Nanobody replacements against a Flavobacteriales stress-response A/B barrel protein

The starting design was a 122-residue nanobody modelled against a stress-response A/B barrel domain-containing protein from Flavobacteriales, where it sat over the end of a helix and the following loop. All structures and binding effects were computed, not measured.

Target: MKKLTFLILLLTAVSNYAQKESIEAPLLHSVYFWLENPNSTTDQAAFEAAIQKLIITNPQGLRSYLGKPARTELREVVDNSYTYAYIMTFESREAEAAYQTDPTHLRFIDEAQHLWKKVVVYDAVPIMD

Starting design: DVQLVESGGGLVQAGGSLRLSCAASGFTFDDYKMYWGRQAPGKGREWVSGILPRGSFKAYASSVKGRFTISRDNAKNTLYLQMNNLKPEDTALYYCARVVRGGAPNPDPDYWGQGTQVTVSS

A model of the two together, with the target as the first chain:
């Protein structure tokens, strides 16, 4: 009785702790933008407005993060050359494919594509559940 | 049945403040992205502010950034918009909206409320 109850509580605690410590994402869509004019406050405001509207209104994205280079201590593997980091999670590859043609994504491209000179995308799935 | 009921609108002088509420029912509120939109007379709908399900990310149209604050209380199934330093151009019907989940092709929300009127006099 007490051992089973303790084991159940321990398993629940471990599960909750793992949920807090790891990113749960069936598909992690990581995008890095290089703006044409990265120091233009006008272009920054336009890009941020467009991508924030995309994040909120898009029906496929589950969780999102929008950031800029943190400028941690410079090391050989640290790339601070991008202007924005944009992370979005999807429930499946099918959801990501739907995202690419979704009117909210097409609107974002139409409104903001002229603001950047380069985009790099890294799509990943978990190696472990 | 999904319901979104806005309240808190009214007549206010320029520079004043209002707090809008949107009471949600008929769905799991904390699973959905939510936003406020507005429609001024003779104009199309304008997106105003949005918030992710847990409230961890908030976004604002440039015309209201710094003056409006969106929030949600998931325990009360309620969305809020605190509007400060109101201007005559903020006059509109304000509505809350729920974003459809799961890849719908339509960029509009899958449901919105009837709205609450905000009128800002000069």
């Amino acid at each position: 009785m007490k051992k089973l109850t303790f084991l159940i509580l321990l398993l629940t605690a471990v599960s909750n702790y793992a949920q807090k410590e790891s990113i749960e994402a069936p598909l992690l869509h990581s995008v890095y933008f290089w703006l044409e004019n990265p120091n233009s406050t006008t272009d920054q405001a336009a890009f941020e407005a467009a991508i924030q509207k995309l994040i909120i209104t898009n029906p496929q994205g589950l969780r999102s993060y929008l950031g800029k280079p943190a400028r941690t201590e410079l090391r050989e593997v640290v790339d601070n050359s991008y202007t924005y980091a944009y992370i979005m999670t999807f429930e499946s590859r099918e959801a990501e494919a739907a995202y690419q043609t979704d009117p909210t994504h097409l609107r974002f491209i139409d409104e903001a594509q002229h603001l950047w000179k380069k985009v790099v995308v890294y799509d990943a799935v978990p190696i472990m559940d | 049945d999904v319901q979104l009921v806005e309240s808190g609108g009214g007549l206010v002088q320029a520079g004043g403040s209002l707090r809008l509420s949107c009471a949600a029912s008929g769905f799991t509120f904390d699973d959905y992205k939510m936003y406020w939109g507005r429609q001024a007379p003779g104009k199309g709908r304008e997106w105003v502010s949005g918030i992710l399900p847990r409230g961890s990310f908030k976004a604002y149209a440039s015309s209201v950034k710094g003056r409006f604050t969106i929030s949600r209380d998931n325990a009360k199934n309620t969305l809020y918009l605190q509007m400060n330093n109101l201007k005559p151009e903020d006059t509109a019907l304000y509505y809350c909206a729920r974003v459809v989940r799961g890849g719908a092709p339509n960029p509009d929300p899958d449901y919105w409320g009837q709205g609450t009127q905000v009128t800002v006099s000069s």

Numbering is sequential along each chain rather than by an antibody scheme. Binder framework residue Trp47 and CDR2 residues Leu52, Phe57 and Ala59 gathered around target Ile56 on the helix. Binder Lys33, in CDR1, hydrogen-bonded to the target backbone where the helix ended, and CDR3 lay against target Pro59 in the loop.

Trial 1 was Arg101Pro + Gly102Thr in CDR3. Arg101 grazed target Pro59, and Gly102 shared a backbone hydrogen bond with it. Carrying both replacements, the binder was predicted to bind far worse than the reference, meaning the best design so far, here the start. It had no reliable placement. Proline may have distorted the loop, but the two effects could not be separated.

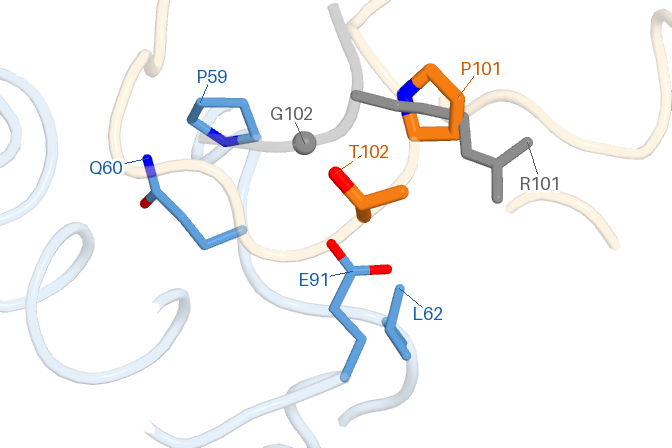
Arg101Pro + Gly102Thr overlaid on the reference, with old side chains gray, new ones orange, and target Pro59, Gln60, Leu62 and Glu91 blue. Only one of the repeated predictions is pictured each time, with dashes for its possible hydrogen bonds; the text follows the consensus of the predictions, so the two can differ.

Trial 2 was Arg101Met alone, at that same light contact with target Pro59. Relative to the reference, predicted binding deteriorated sharply. The binder's position became uncertain. Methionine is long but uncharged, so arginine's charged tip may have mattered, although its sparse contacts did not explain why.

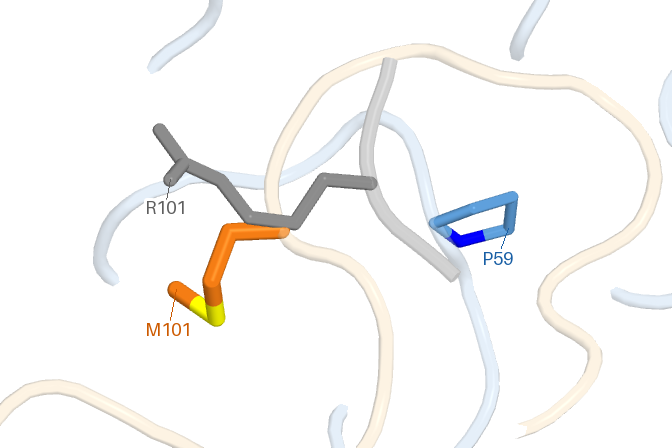
Arg101Met beside target Pro59.

Trial 3 was Gly103Thr + Ala104Thr, at CDR3 positions that both brushed target Gln60. Checked in silico, it looked like a wash and was not kept. Thr103 rested on target Ala95, and Thr104 skimmed target Gln60, Ala98 and Asp102. Binder Val99 lost its packing against target Pro59, perhaps cancelling any gain.

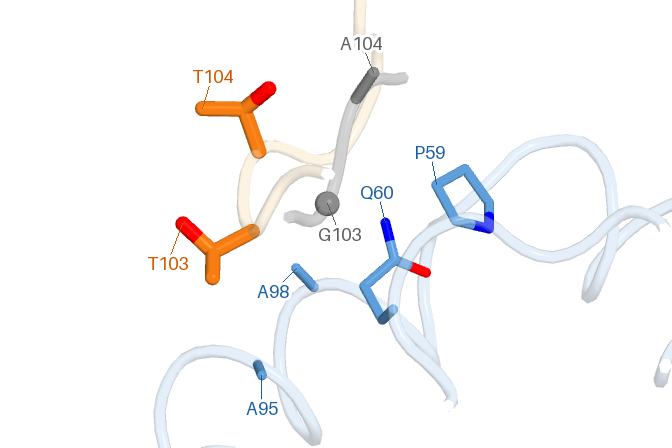
Gly103Thr + Ala104Thr with target Pro59, Gln60, Ala95 and Ala98.

Trial 4 was Phe57Leu + Gly102Thr. Phe57 covered target Gln52, Ile55 and Ile56, while Gly102 bonded to target Pro59. With this pair, predicted binding was severely impaired against the reference. No dependable arrangement emerged to show which replacement was responsible.

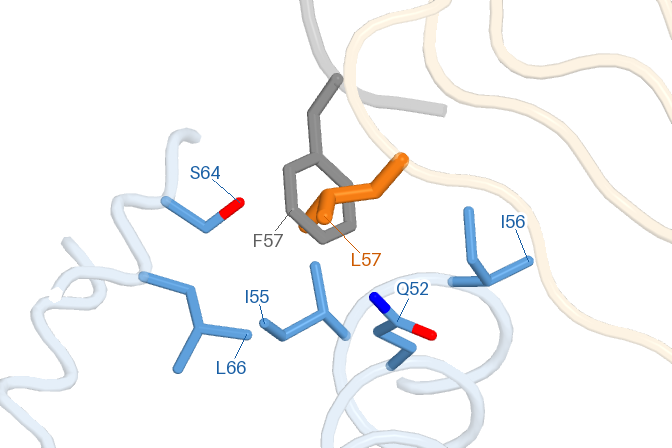
Phe57Leu with target Gln52, Ile55, Ile56, Ser64 and Leu66.

Trial 5 was Leu52Tyr + Pro107Tyr. Leu52 lay against target Ile55 and Ile56, and Pro107, in CDR3, had no consistent contact. Computed binding fell far below the reference. The interface was unresolved. Tyrosine's hydroxyl may have fitted poorly near the helix, or losing proline may have loosened CDR3.

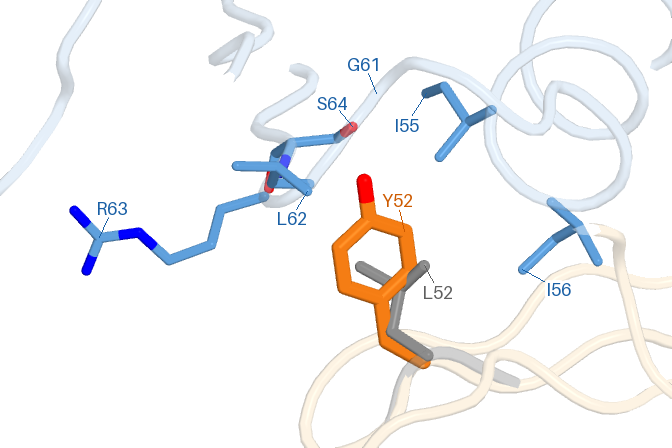
Leu52Tyr overlaid on the reference, with target Ile55, Ile56 and Gly61 through Ser64.

Trial 6 was Lys33Leu + Pro107Asp. Lys33 hydrogen-bonded to the backbone of target Ile55, Asn58 and Gly61 and leaned on target Ile56; Pro107 had no regular partner. In silico, this looked like a large downgrade. The binder could not be placed reliably. Leucine's side chain cannot donate hydrogen bonds, a plausible cause, though the aspartate may have contributed.

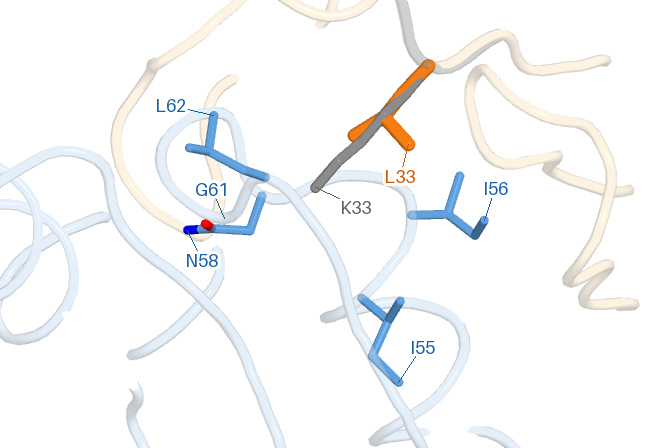
Lys33Leu overlaid on the reference, with target Ile55, Ile56, Asn58 and Gly61.

Trial 7 was Gly102Thr alone, at the backbone bond to target Pro59. Carrying it, the binder was predicted to be greatly impaired relative to the reference. No clear binding geometry remained. Threonine permits fewer backbone shapes than glycine, which this version of the binder may not have accommodated. That could also account for trials 1 and 4.

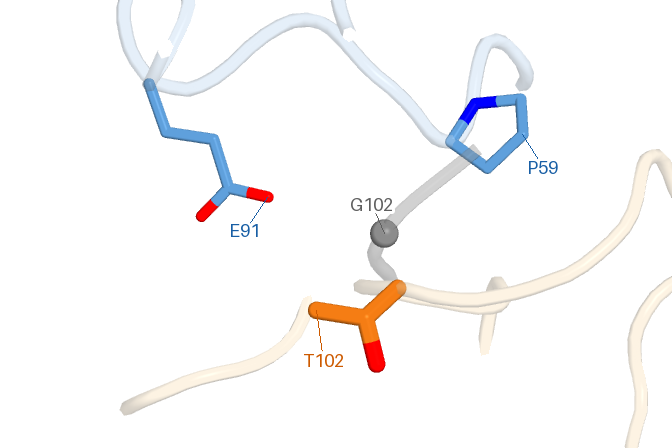
Gly102Thr overlaid on the reference, with target Pro59 and Glu91.

Trial 8 was Leu52Phe + Ala104Ser. Leu52 contacted target Ile55 and Ile56, and Ala104 grazed target Gln60. Predicted binding persisted about unchanged, and the reference stayed. Phe52 kept both isoleucines and reached target Leu62, Arg63 and Ser64, while Ser104 made a backbone hydrogen bond with target Gln60. Binder Arg54 no longer sat near the like-charged target Arg63, but binder Phe57 lost target Gln52. Gains and losses may have balanced.

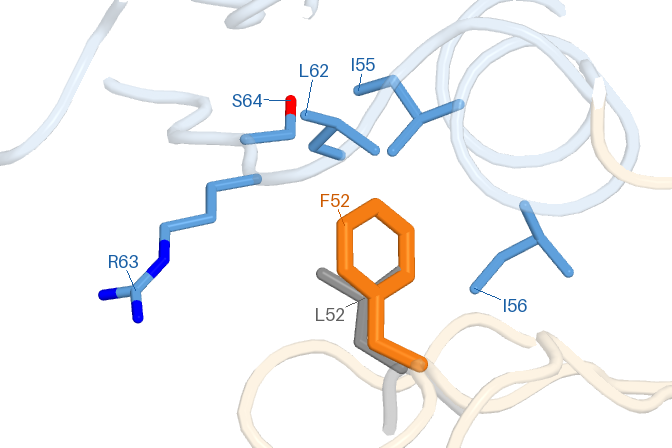
Leu52Phe with target Ile55, Ile56, Leu62, Arg63 and Ser64.

Trial 9 was Lys33Leu + Val99Ile. Lys33 bonded to the end of the target helix, and Val99, in CDR3, sat against target Thr57 and Pro59. The computed result looked like a major downgrade. There was no trustworthy placement. Losing the lysine's bonds was again a likely factor, possibly alongside crowding by isoleucine.

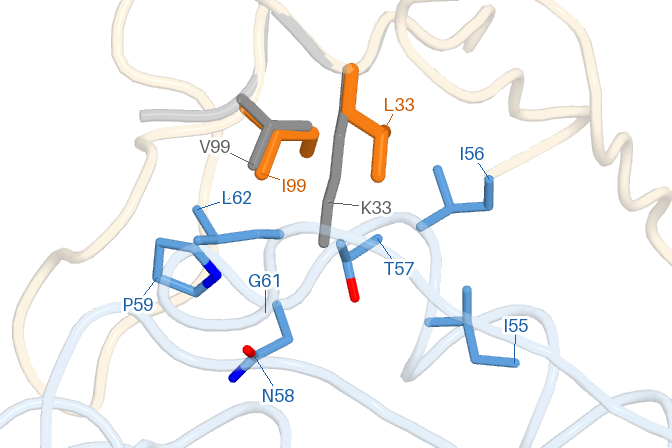
Lys33Leu + Val99Ile overlaid on the reference, with target Ile55 through Pro59, Gly61 and Leu62.

Trial 10 was Arg54Ile + Arg101Glu. Arg54, in CDR2, lay near target Arg63, and Arg101 brushed target Pro59. With these replacements, predicted binding was impaired against the reference. The complex was poorly defined. Any relief of charge repulsion may have been outweighed by losing Arg101, consistent with trial 2.

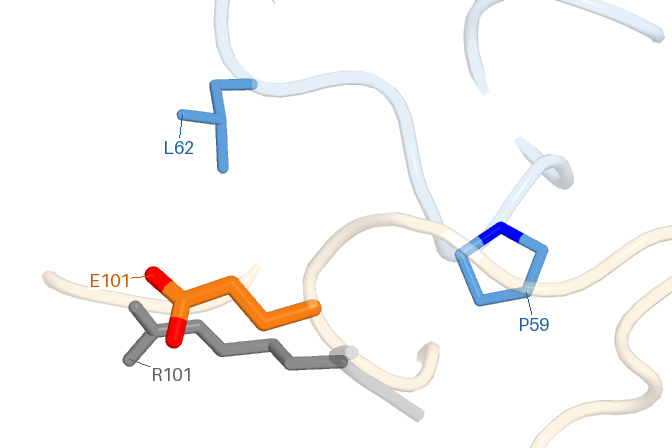
Arg101Glu overlaid on the reference, with target Pro59 and Leu62.

Trial 11 was Val99Tyr + Pro105Asn in CDR3. Val99 met target Thr57 and Pro59, and Pro105 just reached target Asp102. Relative to the reference, modelled binding deteriorated greatly. The binder found no settled position. Tyrosine may have been too bulky for the valine's space, or the loop may have needed proline's stiffness.

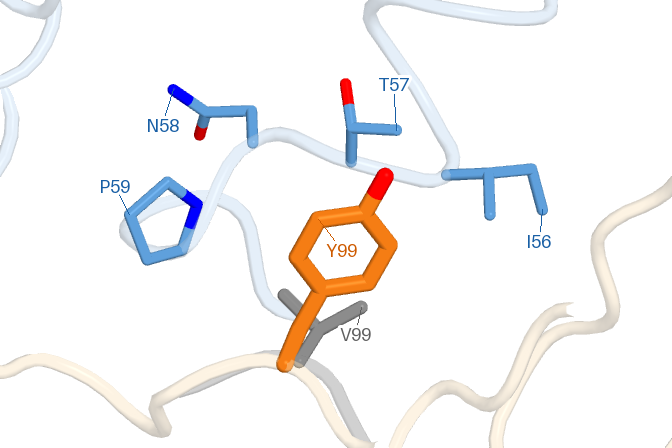
Val99Tyr overlaid on the reference, with target Ile56, Thr57, Asn58 and Pro59.

Trial 12 was Lys33Pro + Ala104Ser. Lys33 held the backbone of target Ile55, Asn58 and Gly61, and Ala104 skimmed target Gln60. Checked in silico, it looked like a downgrade. Placement was uncertain. Since Ser104 had been tolerated in trial 8, suspicion fell on proline, which cannot supply lysine's hydrogen bonds.

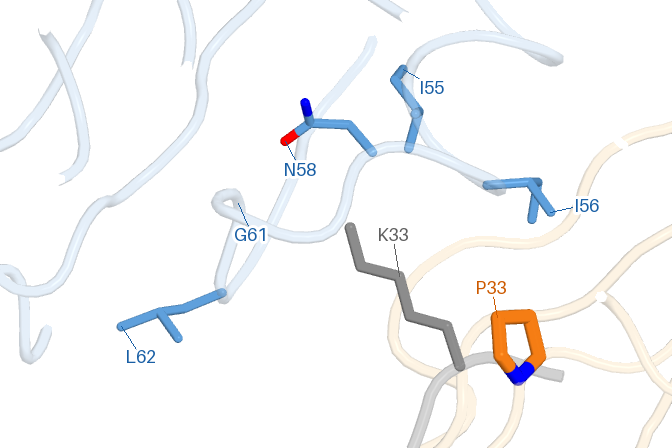
Lys33Pro with target Ile55, Ile56, Asn58, Gly61 and Leu62.

Trial 13 was Phe57Leu + Pro109Gly. Phe57 lay across target Gln52, Ile55 and Ile56, while Pro109, in CDR3, had no lasting contact. Carrying the pair, the binder was greatly improved in predicted binding and became the reference. Leu57 kept the same partners, and Gly109 made no steady contact. Binder Trp47 lost target Ile56, and binder Arg54 was no longer close to target Arg63. Reduced repulsion, a snugger leucine or a freer CDR3 might have helped, but the contacts did not explain so large a gain.

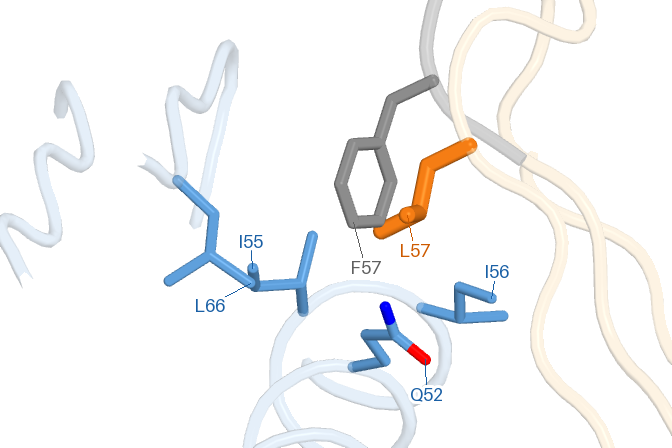
Phe57Leu with target Gln52, Ile55, Ile56 and Leu66.

Trial 14 was Gly102Thr on the new reference, where glycine still bonded to the backbone of target Pro59. Predicted binding improved, and the replacement was carried forward. Thr102 preserved the bond and added packing against that proline. The contrast with trial 7 suggested that Leu57, Gly109 or both now let the loop accommodate a branched side chain.

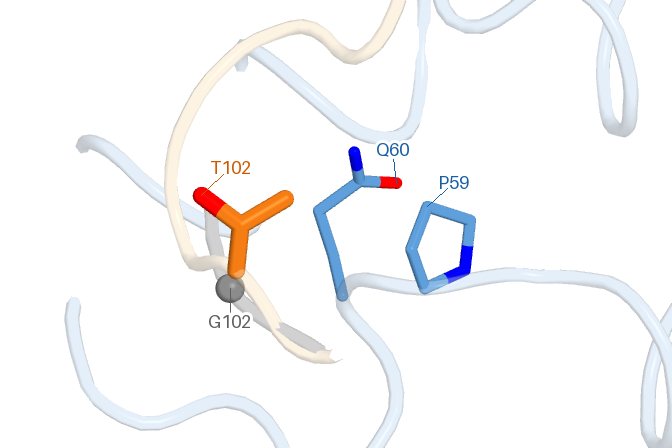
Gly102Thr with target Pro59 and Gln60.

Trial 15 was Tyr32Ser + Gly103Thr. Tyr32, in CDR1, had no consistent contact, and Gly103 lightly touched target Gln60, Glu91, Glu94, Ala95 and Ala98. In silico, this looked like an upgrade, and both replacements entered the reference. Ser32 gained no steady partner, while Thr103 settled against target Glu91 and Ala95. Threonine plausibly filled space that glycine left open, although its share of the gain was not isolated.

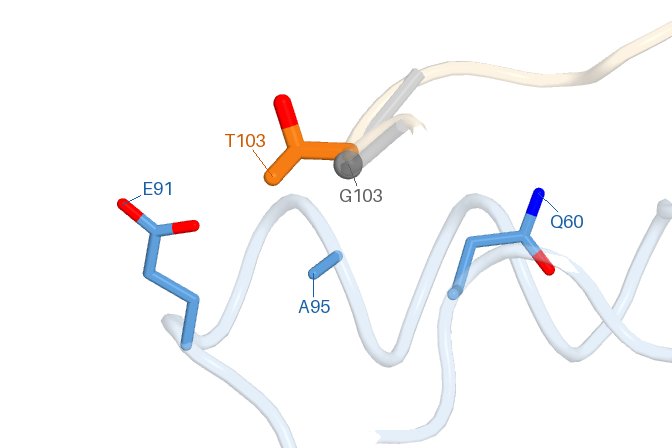
Gly103Thr with target Gln60, Glu91 and Ala95.

Trial 16 was Arg101Gly + Asn106Pro in CDR3. By now Arg101 rested on target Leu62, while Asn106 lay against target Pro59 and made a backbone hydrogen bond with target Asp102. Relative to the reference, predicted binding deteriorated steeply. Gly101 only grazed target Pro59, and Pro106 met target Pro103 and Thr104 instead. Binder Thr102 lost its bond and packing with target Pro59, and binder Thr103 lost target Glu91. The pair appeared to have reshaped CDR3 and dislodged neighbouring contacts.

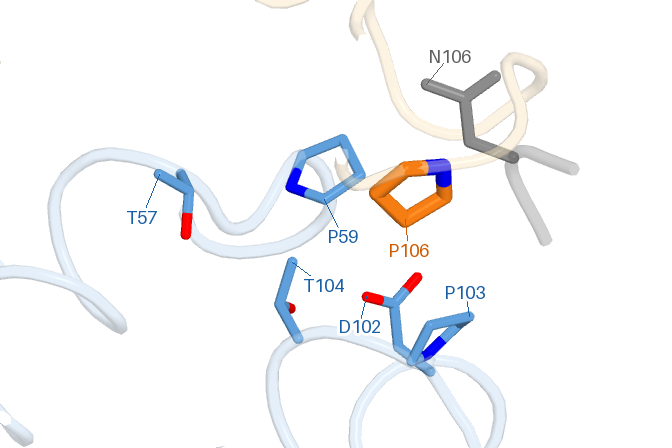
Asn106Pro with the reference overlaid on the variant, showing target Thr57, Pro59, Asp102, Pro103 and Thr104.

Trial 17 was Ala59Thr + Val99Met. Binder Ala59 contacted target Gln52, and Val99 contacted target Thr57 and Pro59. Carrying both, the binder was predicted to be severely impaired against the reference. No reliable interface emerged. Both side chains grew, so either may have crowded the target helix.

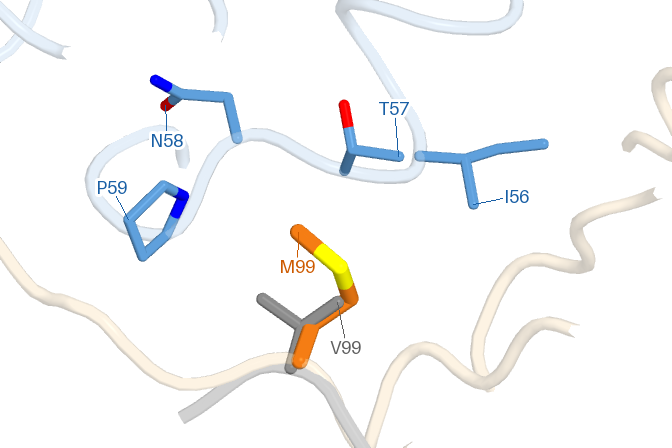
Val99Met overlaid on the reference, with target Ile56, Thr57, Asn58 and Pro59.

The best design came from trial 15 and carried Tyr32Ser + Phe57Leu + Gly102Thr + Gly103Thr + Pro109Gly. It was predicted to bind far better than the start, with a confidently modelled interface.

Final design: DVQLVESGGGLVQAGGSLRLSCAASGFTFDDSKMYWGRQAPGKGREWVSGILPRGSLKAYASSVKGRFTISRDNAKNTLYLQMNNLKPEDTALYYCARVVRTTAPNPDGDYWGQGTQVTVSS

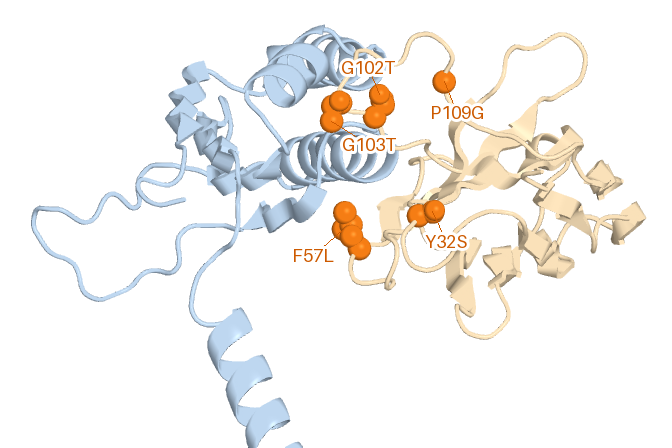
The whole final complex, with the target pale blue, the binder pale orange and side chains that differ from the start as orange spheres.

Against this target, the predictions favored binder Lys33 bonding to the backbone at the helix end, with nonpolar Trp47, Leu52, Leu57 and a small Ala59 covering the helix around target Ile55 and Ile56. Phenylalanine also appeared tolerated at binder position 52. In CDR3, they favored a compact Val99 against target Thr57 and Pro59, Arg101 against target Leu62, Thr102 and Asn106 around target Pro59, and Thr103 against target Glu91 and Ala95. Thr102 helped only once Leu57 and Gly109 were present. The predictions disfavored replacing binder Arg101, even when its contacts looked slight. On the evidence of paired replacements, they also disfavored removing Lys33, enlarging Val99, placing tyrosine at binder position 52 and adding proline to the contacting stretch of CDR3.